The binder covers a surface of an archaeal PadR-like transcriptional regulator made of two strands, the loop joining them and parts of the neighboring helices. Exposed aromatic and aliphatic side chains lie there among charged ones.

Target sequence: MSQLPRELKKGLIELSILGILSRGRKYGLEIIKELDSLSNGFLKIKEGTLYPALHRMEARGLIESEWEIVESGIPRKYYKLTDEGIKKYEEGKKIWKVMVESMNNILGENDE

The starting binder is an antibody Fv: VH: QVQLVESGGGLVKPGGSLRLSCAASGFTFSDQYMSWVRQAPGKGLEWVGRIKTKAKSYTTDYAAPVKGRFTFSRDDSKNTLYLQMSSLKTEDTALYYCTTMIVSYIGGFSYFIYWGQGTLVTVSS VL: DIQMTQSPSSLSASVGDRVTITCRASQSIDETLNWYQQKPGKAPKFLIYAADNLAGGVPSRFRGSGSGTDFTLTISSLQPEDFATYYCQQLFDVPFTFGQGTKVEIK

Predicted complex (target, then binder):
């Protein structure tokens, strides 16, 4: 991930966060861990990247946050998709499918 | 209106025992987790531990330096938190505070952490 | 255990100065950080919760910011009553550790 070009990283981070949150609400550390785990380290990001992205996505109405006191008496800030966030995710998935097929054809990477 | 008043501090020799109390008022004590925080003279704040409510079976968490030597308990009918200290060491010398977190959802999520005035425990030969 | 490191350990400042105190966590604590003010001989006073929310009654010259591992307390124009020791505390996971404190003294 540290070697991923900045321009490609920016385009992947928002859709990746939408994908993680499509599976249920998460707090920030869970998002970091799941990005790392699901990408086998490729999309390992730091807090300095995650939180600005979350704040921008919340300001754009794609996600919303909620504080909750969890069982251990600990305040947690959970993020979840809004209706607009779900729509954006579904649109992003469709575009991604087209992009993968197109790039596989161009790069000669069929059947992957 | 929330008030926490600690008592039971004093001078004790190493290896000795002491029981601290914290009298609570101005909130529903039985609904709140309760904590102890200590401060050695001239030093910083150190979290000691926390006891949960009856609904959570009064389970406790302790900081490593006190685990096995300190025992938290509470009497919800008397609105009182207790700290039983045993096998006391000179490094346990500190001002002991009781604290609680009170959460509000009225007007949006917020919380406030209340502190007592502290009770001094001195462990010295 | 989550270690909380404050910087600086002490500072000298004049009334009217802008003061910045940092708190760094050894792992992400999301935004689950409190700030406290303590004057000599007094119990700590609750100052800021959840990284950037002022507790009731706290003057607006105090501001908290940060997320993840790096947090900041800023006093925009230091007043005589602000000379004190400041502590951060994480509430992300037990044990709920404090920073070592930052003493703000009169220059």
């Amino acid at each position: 991930m540290s070697q991923l070009p900045r321009e490609l990283k920016k385009g992947l981070i928002e859709l990746s966060i939408l994908g993680i949150l499509s599976r249920g609400r998460k707090y920030g550390l869970e998002i970091i861990k799941e990005l790392d785990s699901l990408s086998n380290g490729f999309l390992k990001i730091k807090e300095g990247t995650l939180y600005p992205a979350l704040h921008r996505m919340e300001a754009r109405g794609l996600i919303e946050s909620e504080w909750e006191i969890v069982e251990s008496g600990i305040p947690r800030k959970y993020y979840k998709l809004t209706d607009e966030g779900i729509k954006k995710y579904e649109e992003g998935k469709k575009i991604w499918k087209v992009m993968v097929e197109s790039m596989n054809n161009i790069l000669g990477e069929n059947d992957e | 209106q929330v008030q926490l008043v600690e008592s039971g501090g004093g001078l004790v020799k190493p290896g000795g025992s002491l029981r601290l109390s914290c009298a609570a008022s101005g909130f529903t004590f039985s609904d709140q987790y309760m904590s102890w925080v200590r401060q050695a003279p001239g030093k910083g704040l150190e979290w000691v531990g926390r006891i949960k409510t009856k609904a959570k079976s009064y389970t406790t968490d302790y900081a490593a330096p006190v685990k096995g030597r300190f025992t938290f308990s509470r009497d919800d009918s008397k609105n009182t938190l207790y700290l039983q200290m045993s096998s006391l060491k000179t490094e346990d010398t500190a001002l002991y505070y009781c604290t609680t977190m009170i959460v509000s959802y009225i007007g949006g999520f917020s919380y406030f952490i209340y502190w007592g005035q502290g009770t001094l425990v001195t462990v010295s030969s | 255990d989550i270690q909380m490191t404050q910087s600086p350990s002490s500072l000298s400042a004049s009334v009217g100065d802008r003061v910045t105190i940092t708190c760094r966590a050894s792992q992400s604590i999301d935004e689950t950080l409190n700030w406290y003010q303590q004057k000599p001989g007094k119990a700590p006073k609750f100052l800021i919760y959840a990284a950037d929310n002022l507790a009731g009654g706290v003057p607006s010259r105090f501001r908290g910011s940060g997320s993840g591992t790096d947090f900041t307390l800023t006093i925009s124009s230091l007043q005589p009553e602000d000379f004190a020791t400041y502590y951060c505390q994480q509430l992300f996971d037990v044990p709920f550790t404090f920073g070592q404190g930052t003493k703000v003294e009169i220059k």

All structures here are computed, and each change in binding is a model's estimate, not a measurement. Numbering runs sequentially along each chain and follows no antibody scheme. Binder residues are marked heavy or light, and all others belong to the target. The baseline is the best design so far.

## Light 32 in the starting design

What does light threonine 32 to glutamate do? Predicted binding is much weaker. The threonine rests against target Pro75, and the variant has no reliable modelled pose, so its contacts cannot explain the result. One possibility is that a third consecutive acid, after light Asp30 and Glu31, is hard to accommodate.

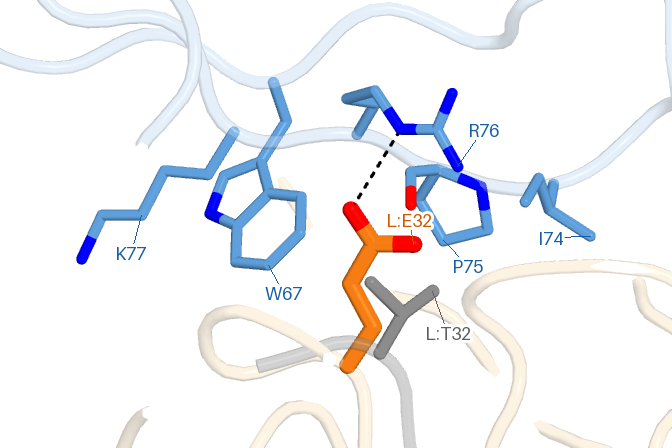
Light threonine 32 to glutamate near target Pro75, Arg76 and Lys77, with the old side chain gray, the new one orange and target residues blue. These views use one predicted model apiece and draw its polar contacts as dashes; a bond that most other predictions lack is treated as absent in the text.

## Tryptophan at heavy 109

How does heavy phenylalanine 109 to tryptophan fare? This variant is expected to be a far weaker binder. The phenylalanine, in CDR-H3, lies against Trp67 and Ile69 on a target strand. The larger ring may not fit there, though the model cannot place the variant with any certainty.

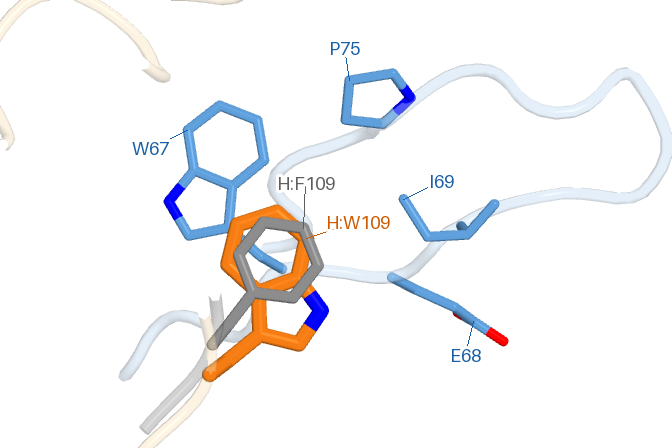
Heavy phenylalanine 109 to tryptophan, with target Trp67, Ile69 and Pro75.

## Heavy 105 and 111, light 28

What follows from heavy tyrosine 105 to phenylalanine, heavy tyrosine 111 to valine and light serine 28 to arginine? The result is a poorer predicted binder. Heavy Phe105 settles against Trp67, but heavy Val111 only grazes Pro75, which the tyrosine covers. Light Arg28 adds a salt bridge to the serine's contact with Glu47, yet comes near the positive Lys46. Light Asp30 also loses hold of Gly28. Together the losses seem to outweigh the gains.

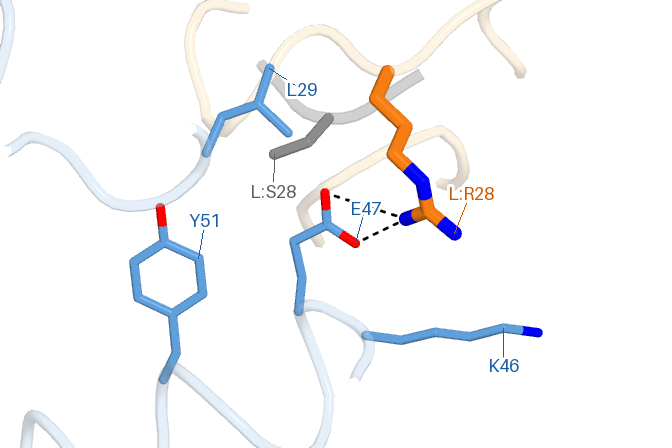
Light serine 28 to arginine, with target Leu29, Lys46 and Glu47.

## Isoleucine at light 31

What about light glutamate 31 to isoleucine? Predicted binding is stronger, and this variant becomes the baseline. The glutamate touches Trp67, hydrogen-bonds to His55 and forms a salt bridge with Lys77. Isoleucine gives these up and packs against Tyr51 and Lys77, while light Ser28 gains a hydrogen bond to Glu47. Exposed salt bridges often yield little once the cost of shedding water is paid, so nonpolar contact with the Tyr51 ring may be worth more.

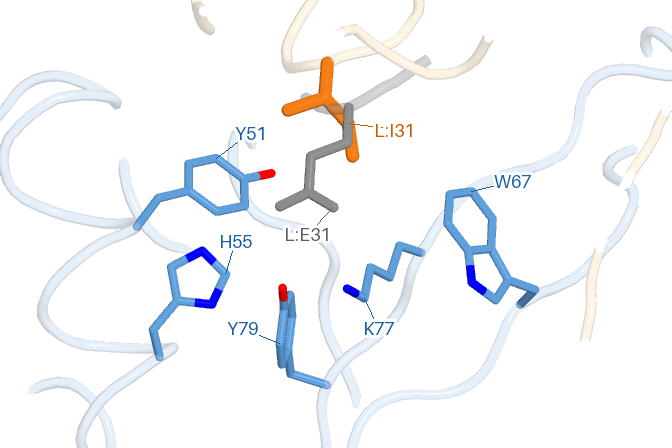
Light glutamate 31 to isoleucine, with target Tyr51, His55, Trp67 and Lys77.

## Heavy 105, light 30 and 92

How do heavy tyrosine 105 to lysine, light aspartate 30 to glutamate and light phenylalanine 92 to histidine work together? They give a much poorer predicted binder. Light Asp30 hydrogen-bonds to Tyr51 and the Leu29 backbone, whereas the longer glutamate touches Tyr27 and Leu29 without either bond. Light His92 loses most of the phenylalanine's contact with Leu29, and heavy Lys105 finds no lasting partner. The loosened grip around Leu29 is a plausible cause.

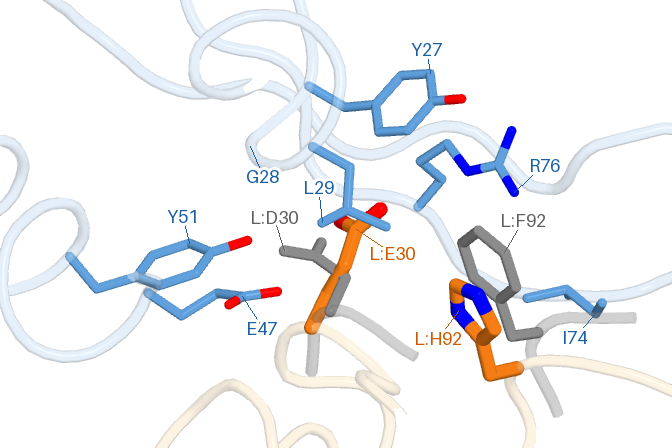
Light aspartate 30 to glutamate and light phenylalanine 92 to histidine, with target Tyr27, Leu29 and Tyr51.

## Heavy 33 and 111, light 92

What happens with heavy tyrosine 33 to isoleucine, heavy tyrosine 111 to phenylalanine and light phenylalanine 92 to proline? Predicted binding is far weaker, and no trustworthy pose emerges. In the baseline, heavy Tyr33 hydrogen-bonds to the Glu71 backbone and lies along Ser72 and Gly73, heavy Tyr111 covers Pro75, and light Phe92 meets Leu29. Isoleucine cannot make that side-chain bond and proline constrains a loop, but the responsibility cannot be divided.

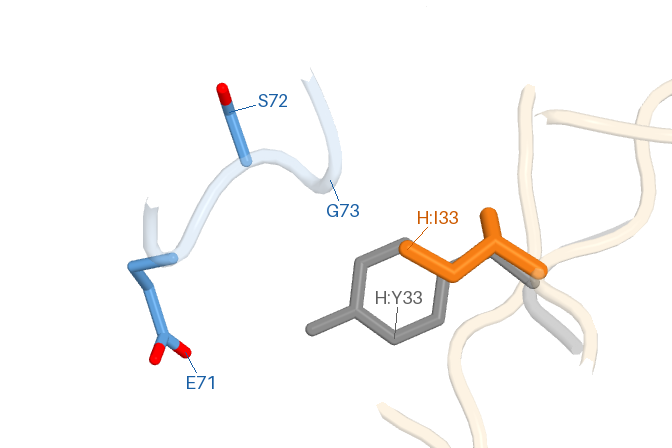
Heavy tyrosine 33 to isoleucine beside target Glu71, Ser72 and Gly73, with the variant laid onto the baseline's pose.

## Light 32 beside isoleucine

What does light threonine 32 to glutamate do on the present baseline? This time the variant is expected to be a stronger binder, and the edit is kept. The threonine now only brushes Ile74 and Pro75, while the glutamate forms a salt bridge with Arg76. The sole sequence difference from the first attempt is isoleucine at light 31. Removing that neighboring acid, or the accompanying shift in contacts, probably lets the new charge find its partner.

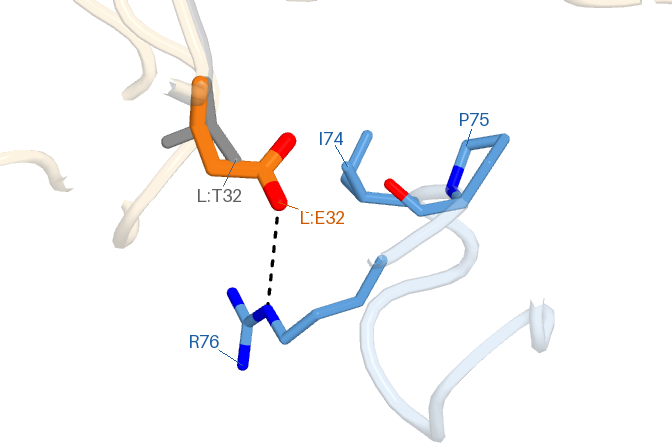
Light threonine 32 to glutamate, with target Ile74, Pro75 and Arg76.

## Heavy 101 and 112, light 96

Where do heavy methionine 101 to serine, heavy phenylalanine 112 to glutamate and light phenylalanine 96 to serine lead? They make a better predicted binder, and all three are carried forward. The serines give up packing against Pro75 and Ile74, respectively, and heavy 112 has no persistent target contact before or after. The gains appear elsewhere: heavy Tyr111 reaches Ile69, light Glu32 reaches Ile74 and light Tyr49 reaches Trp67. Less bulk may let the strands seat differently, but no single edit can be credited.

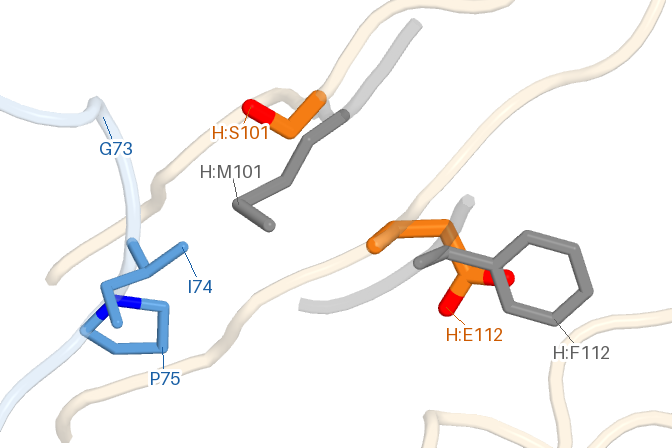
Heavy methionine 101 to serine and heavy phenylalanine 112 to glutamate, with target Gly73, Ile74 and Pro75.

## Arginine at light 32

What is the effect of light glutamate 32 to arginine? Predicted binding becomes much weaker. The salt bridge with Arg76 gives way to two positive charges close together, and the Ile74 contact goes. Heavy Tyr33, Arg50 and Lys52 also lose contacts with the target loop, suggesting that the repulsion disturbs more than its immediate surroundings.

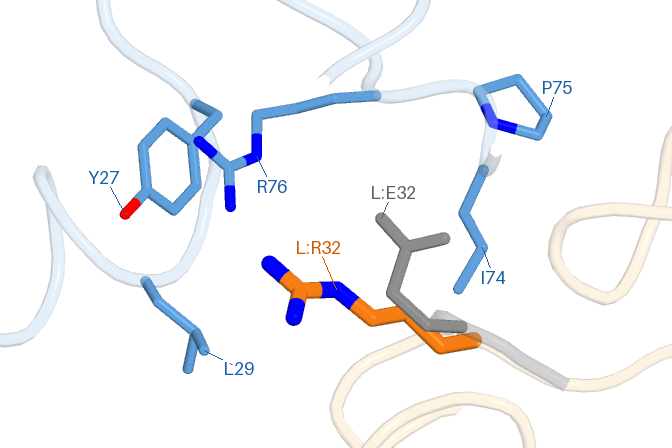
Light glutamate 32 to arginine, with target Ile74 and Arg76.

## Heavy 105, light 31 and 32

What comes of heavy tyrosine 105 to lysine, light isoleucine 31 to aspartate and light glutamate 32 to valine? This combination is expected to be a weaker binder. Light Val32 keeps the Ile74 contact but cannot pair with Arg76, and light Asp31 scarcely reaches Tyr51. Light Asp30 takes over the Arg76 salt bridge while letting go of Leu29, apparently a poor exchange. Heavy 105 stays marginal, and heavy Lys56 loses its salt bridge with Glu71.

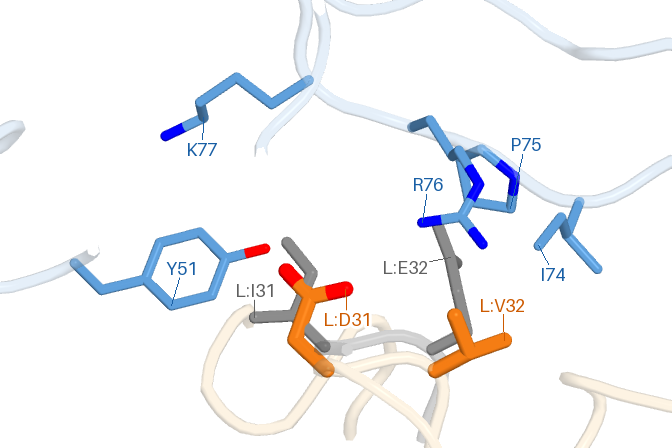
Light glutamate 32 to valine and light isoleucine 31 to aspartate, with target Tyr51, Ile74 and Arg76.

## Heavy 33, light 28 and 30

How does the design take heavy tyrosine 33 to tryptophan, light serine 28 to leucine and light aspartate 30 to glutamate? It is a far poorer predicted binder, and its position on the target is uncertain. All three original residues make hydrogen bonds: heavy Tyr33 to the Glu71 backbone, light Ser28 to Glu47, and light Asp30 to Tyr51 and the Leu29 backbone. Such bonds need precise geometry, which the larger replacements may upset.

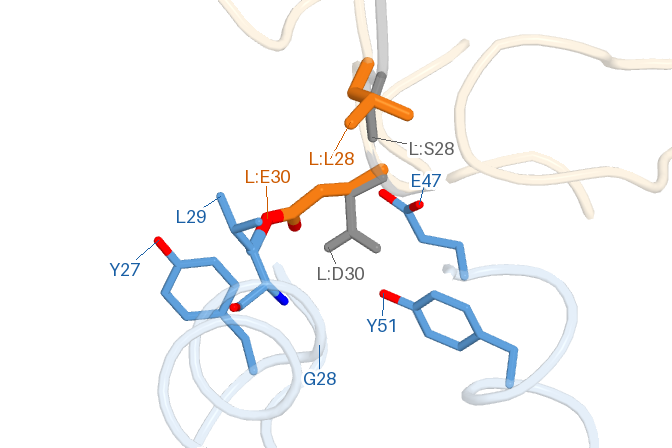
Light aspartate 30 to glutamate and light serine 28 to leucine, with target Leu29, Glu47 and Tyr51.

## Heavy 103, light 30 and 92

What results from heavy valine 103 to isoleucine, light aspartate 30 to asparagine and light phenylalanine 92 to proline? Predicted binding is much weaker. Heavy Ile103 meets Ile69 just as the valine does. Light Asn30 removes a like charge near Glu47 and keeps the Tyr51 hydrogen bond, but loses the one to the Leu29 backbone. Light Pro92 leaves Leu29 altogether. Either loss at Leu29 could matter, as could the stiffer loop.

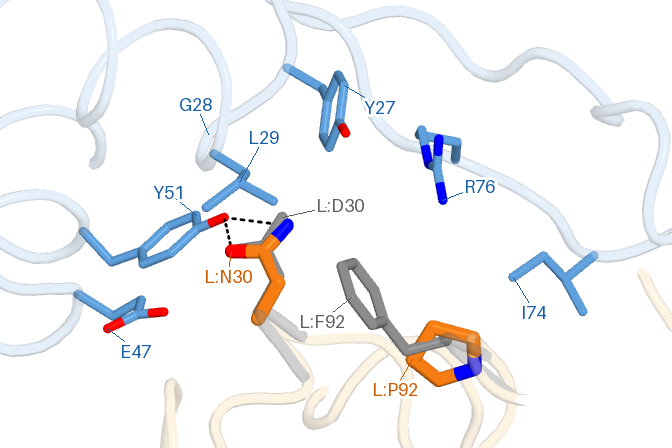
Light aspartate 30 to asparagine and light phenylalanine 92 to proline, with target Leu29, Glu47, Tyr51 and Ile74.

## Light 31, 32 and 94

What do light isoleucine 31 to aspartate, light glutamate 32 to glycine and light valine 94 to threonine produce? The variant is expected to be a far weaker binder. Light Asp31 again hardly meets Tyr51, and glycine has no side chain to offer Ile74 or Arg76. Light 94 makes no stable target contact in either form. The steeper decline than with light Val32 may reflect the lost Ile74 packing, although the accompanying edits differ too.

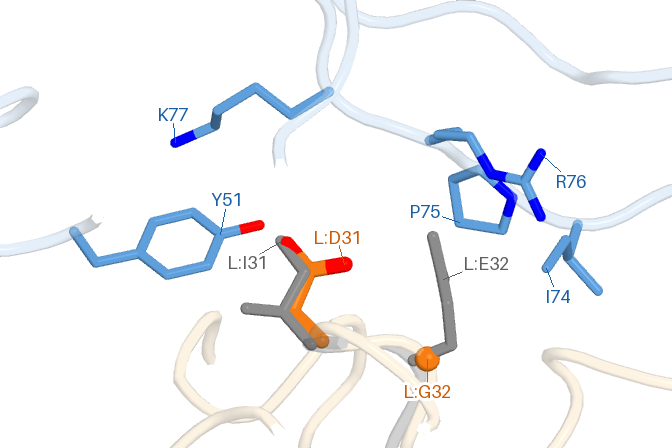
Light glutamate 32 to glycine and light isoleucine 31 to aspartate, with target Tyr51, Ile74 and Arg76.

## Valine at heavy 109

How does heavy phenylalanine 109 to valine compare? It is a poorer predicted binder. The phenylalanine now spans Trp67, Ile69 and Pro75, but valine reaches only Trp67, and heavy Tyr111 slips off Ile69. Taken with the tryptophan result on the starting design, this suggests a site suited to a single aromatic ring.

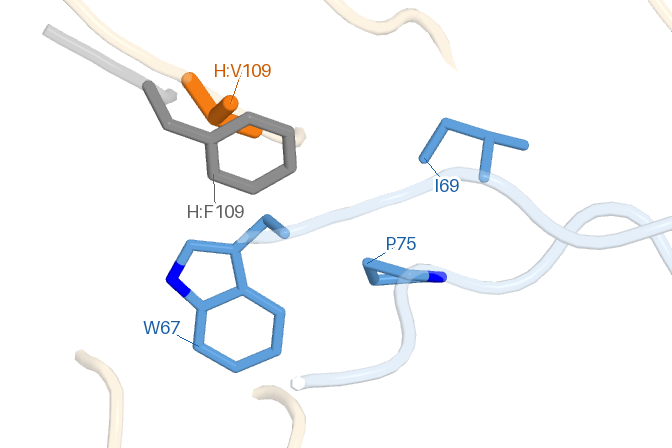
Heavy phenylalanine 109 to valine, with target Trp67, Ile69 and Pro75.

## Phenylalanine at light 91

What difference does light leucine 91 to phenylalanine make? Predicted binding is essentially unchanged, so the baseline keeps its leucine. Both side chains rest on Ile74 and the ring finds no further partner, so either nonpolar shape seems to serve.

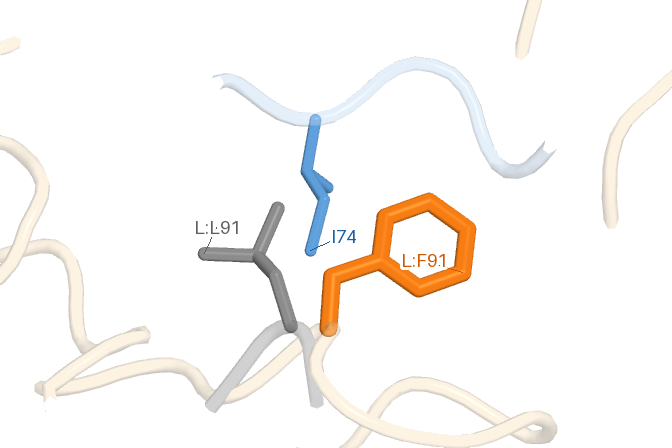
Light leucine 91 to phenylalanine, with target Ile74.

## Tryptophan at heavy 50

What happens on changing heavy arginine 50 to tryptophan? A weaker binder is expected. The arginine hydrogen-bonds to the Ser72 backbone, whereas tryptophan merely leans on that residue. An exposed loop backbone probably benefits more from a polar partner than from a broad ring.

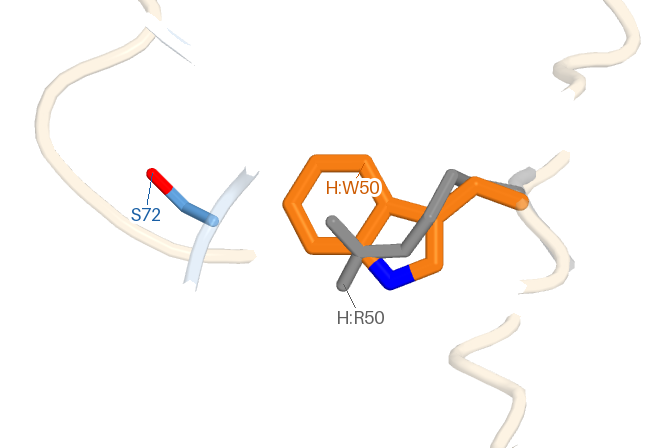
Heavy arginine 50 to tryptophan, with target Ser72.

## Phenylalanine at light 49

And light tyrosine 49 to phenylalanine? Predicted binding stays about level, and the tyrosine remains. Either ring at this framework position packs against Trp67 and Pro75, so the hydroxyl appears to add little.

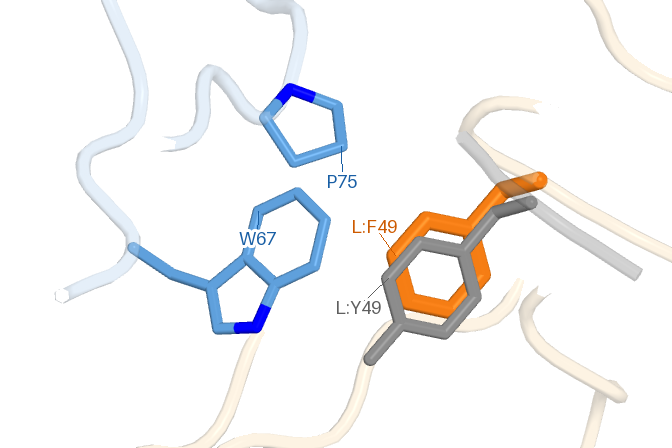
Light tyrosine 49 to phenylalanine, with target Trp67 and Pro75.

## What the target favors

The best design overall carries light glutamate 31 to isoleucine, light threonine 32 to glutamate, heavy methionine 101 to serine, heavy phenylalanine 112 to glutamate and light phenylalanine 96 to serine. It is a far better predicted binder than the start, with a confidently modelled interface.

Its sequence is: VH: QVQLVESGGGLVKPGGSLRLSCAASGFTFSDQYMSWVRQAPGKGLEWVGRIKTKAKSYTTDYAAPVKGRFTFSRDDSKNTLYLQMSSLKTEDTALYYCTTSIVSYIGGFSYEIYWGQGTLVTVSS VL: DIQMTQSPSSLSASVGDRVTITCRASQSIDIELNWYQQKPGKAPKFLIYAADNLAGGVPSRFRGSGSGTDFTLTISSLQPEDFATYYCQQLFDVPSTFGQGTKVEIK

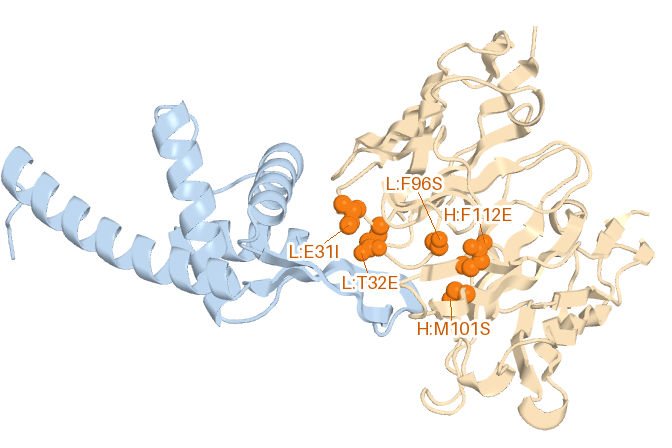
The final complex, with the target pale blue, the binder pale orange and side chains that differ from the start as orange spheres.

On the strands, the predictions favor nonpolar cover for Trp67, Ile69 and Pro75, supplied by heavy Phe109, heavy Tyr111 and a ring at light 49. Heavy 109 prefers phenylalanine to both valine and tryptophan, while Ile74 accepts leucine or phenylalanine at light 91.

Near the helices, they favor a nonpolar residue at light 31 against Tyr51 and, with that in place, glutamate at light 32 to pair with Arg76. Light Asp30 and Phe92 hold Leu29 and seem worth keeping, though they are only replaced alongside other edits.

At the loop, they favor polar partners: heavy Tyr33 and Arg50 for the backbone of Glu71 and Ser72, and heavy Lys52 and Lys56 for the Glu71 charge. They argue against a positive charge facing Arg76, acids at both light 31 and 32, and trading backbone hydrogen bonds for bulk.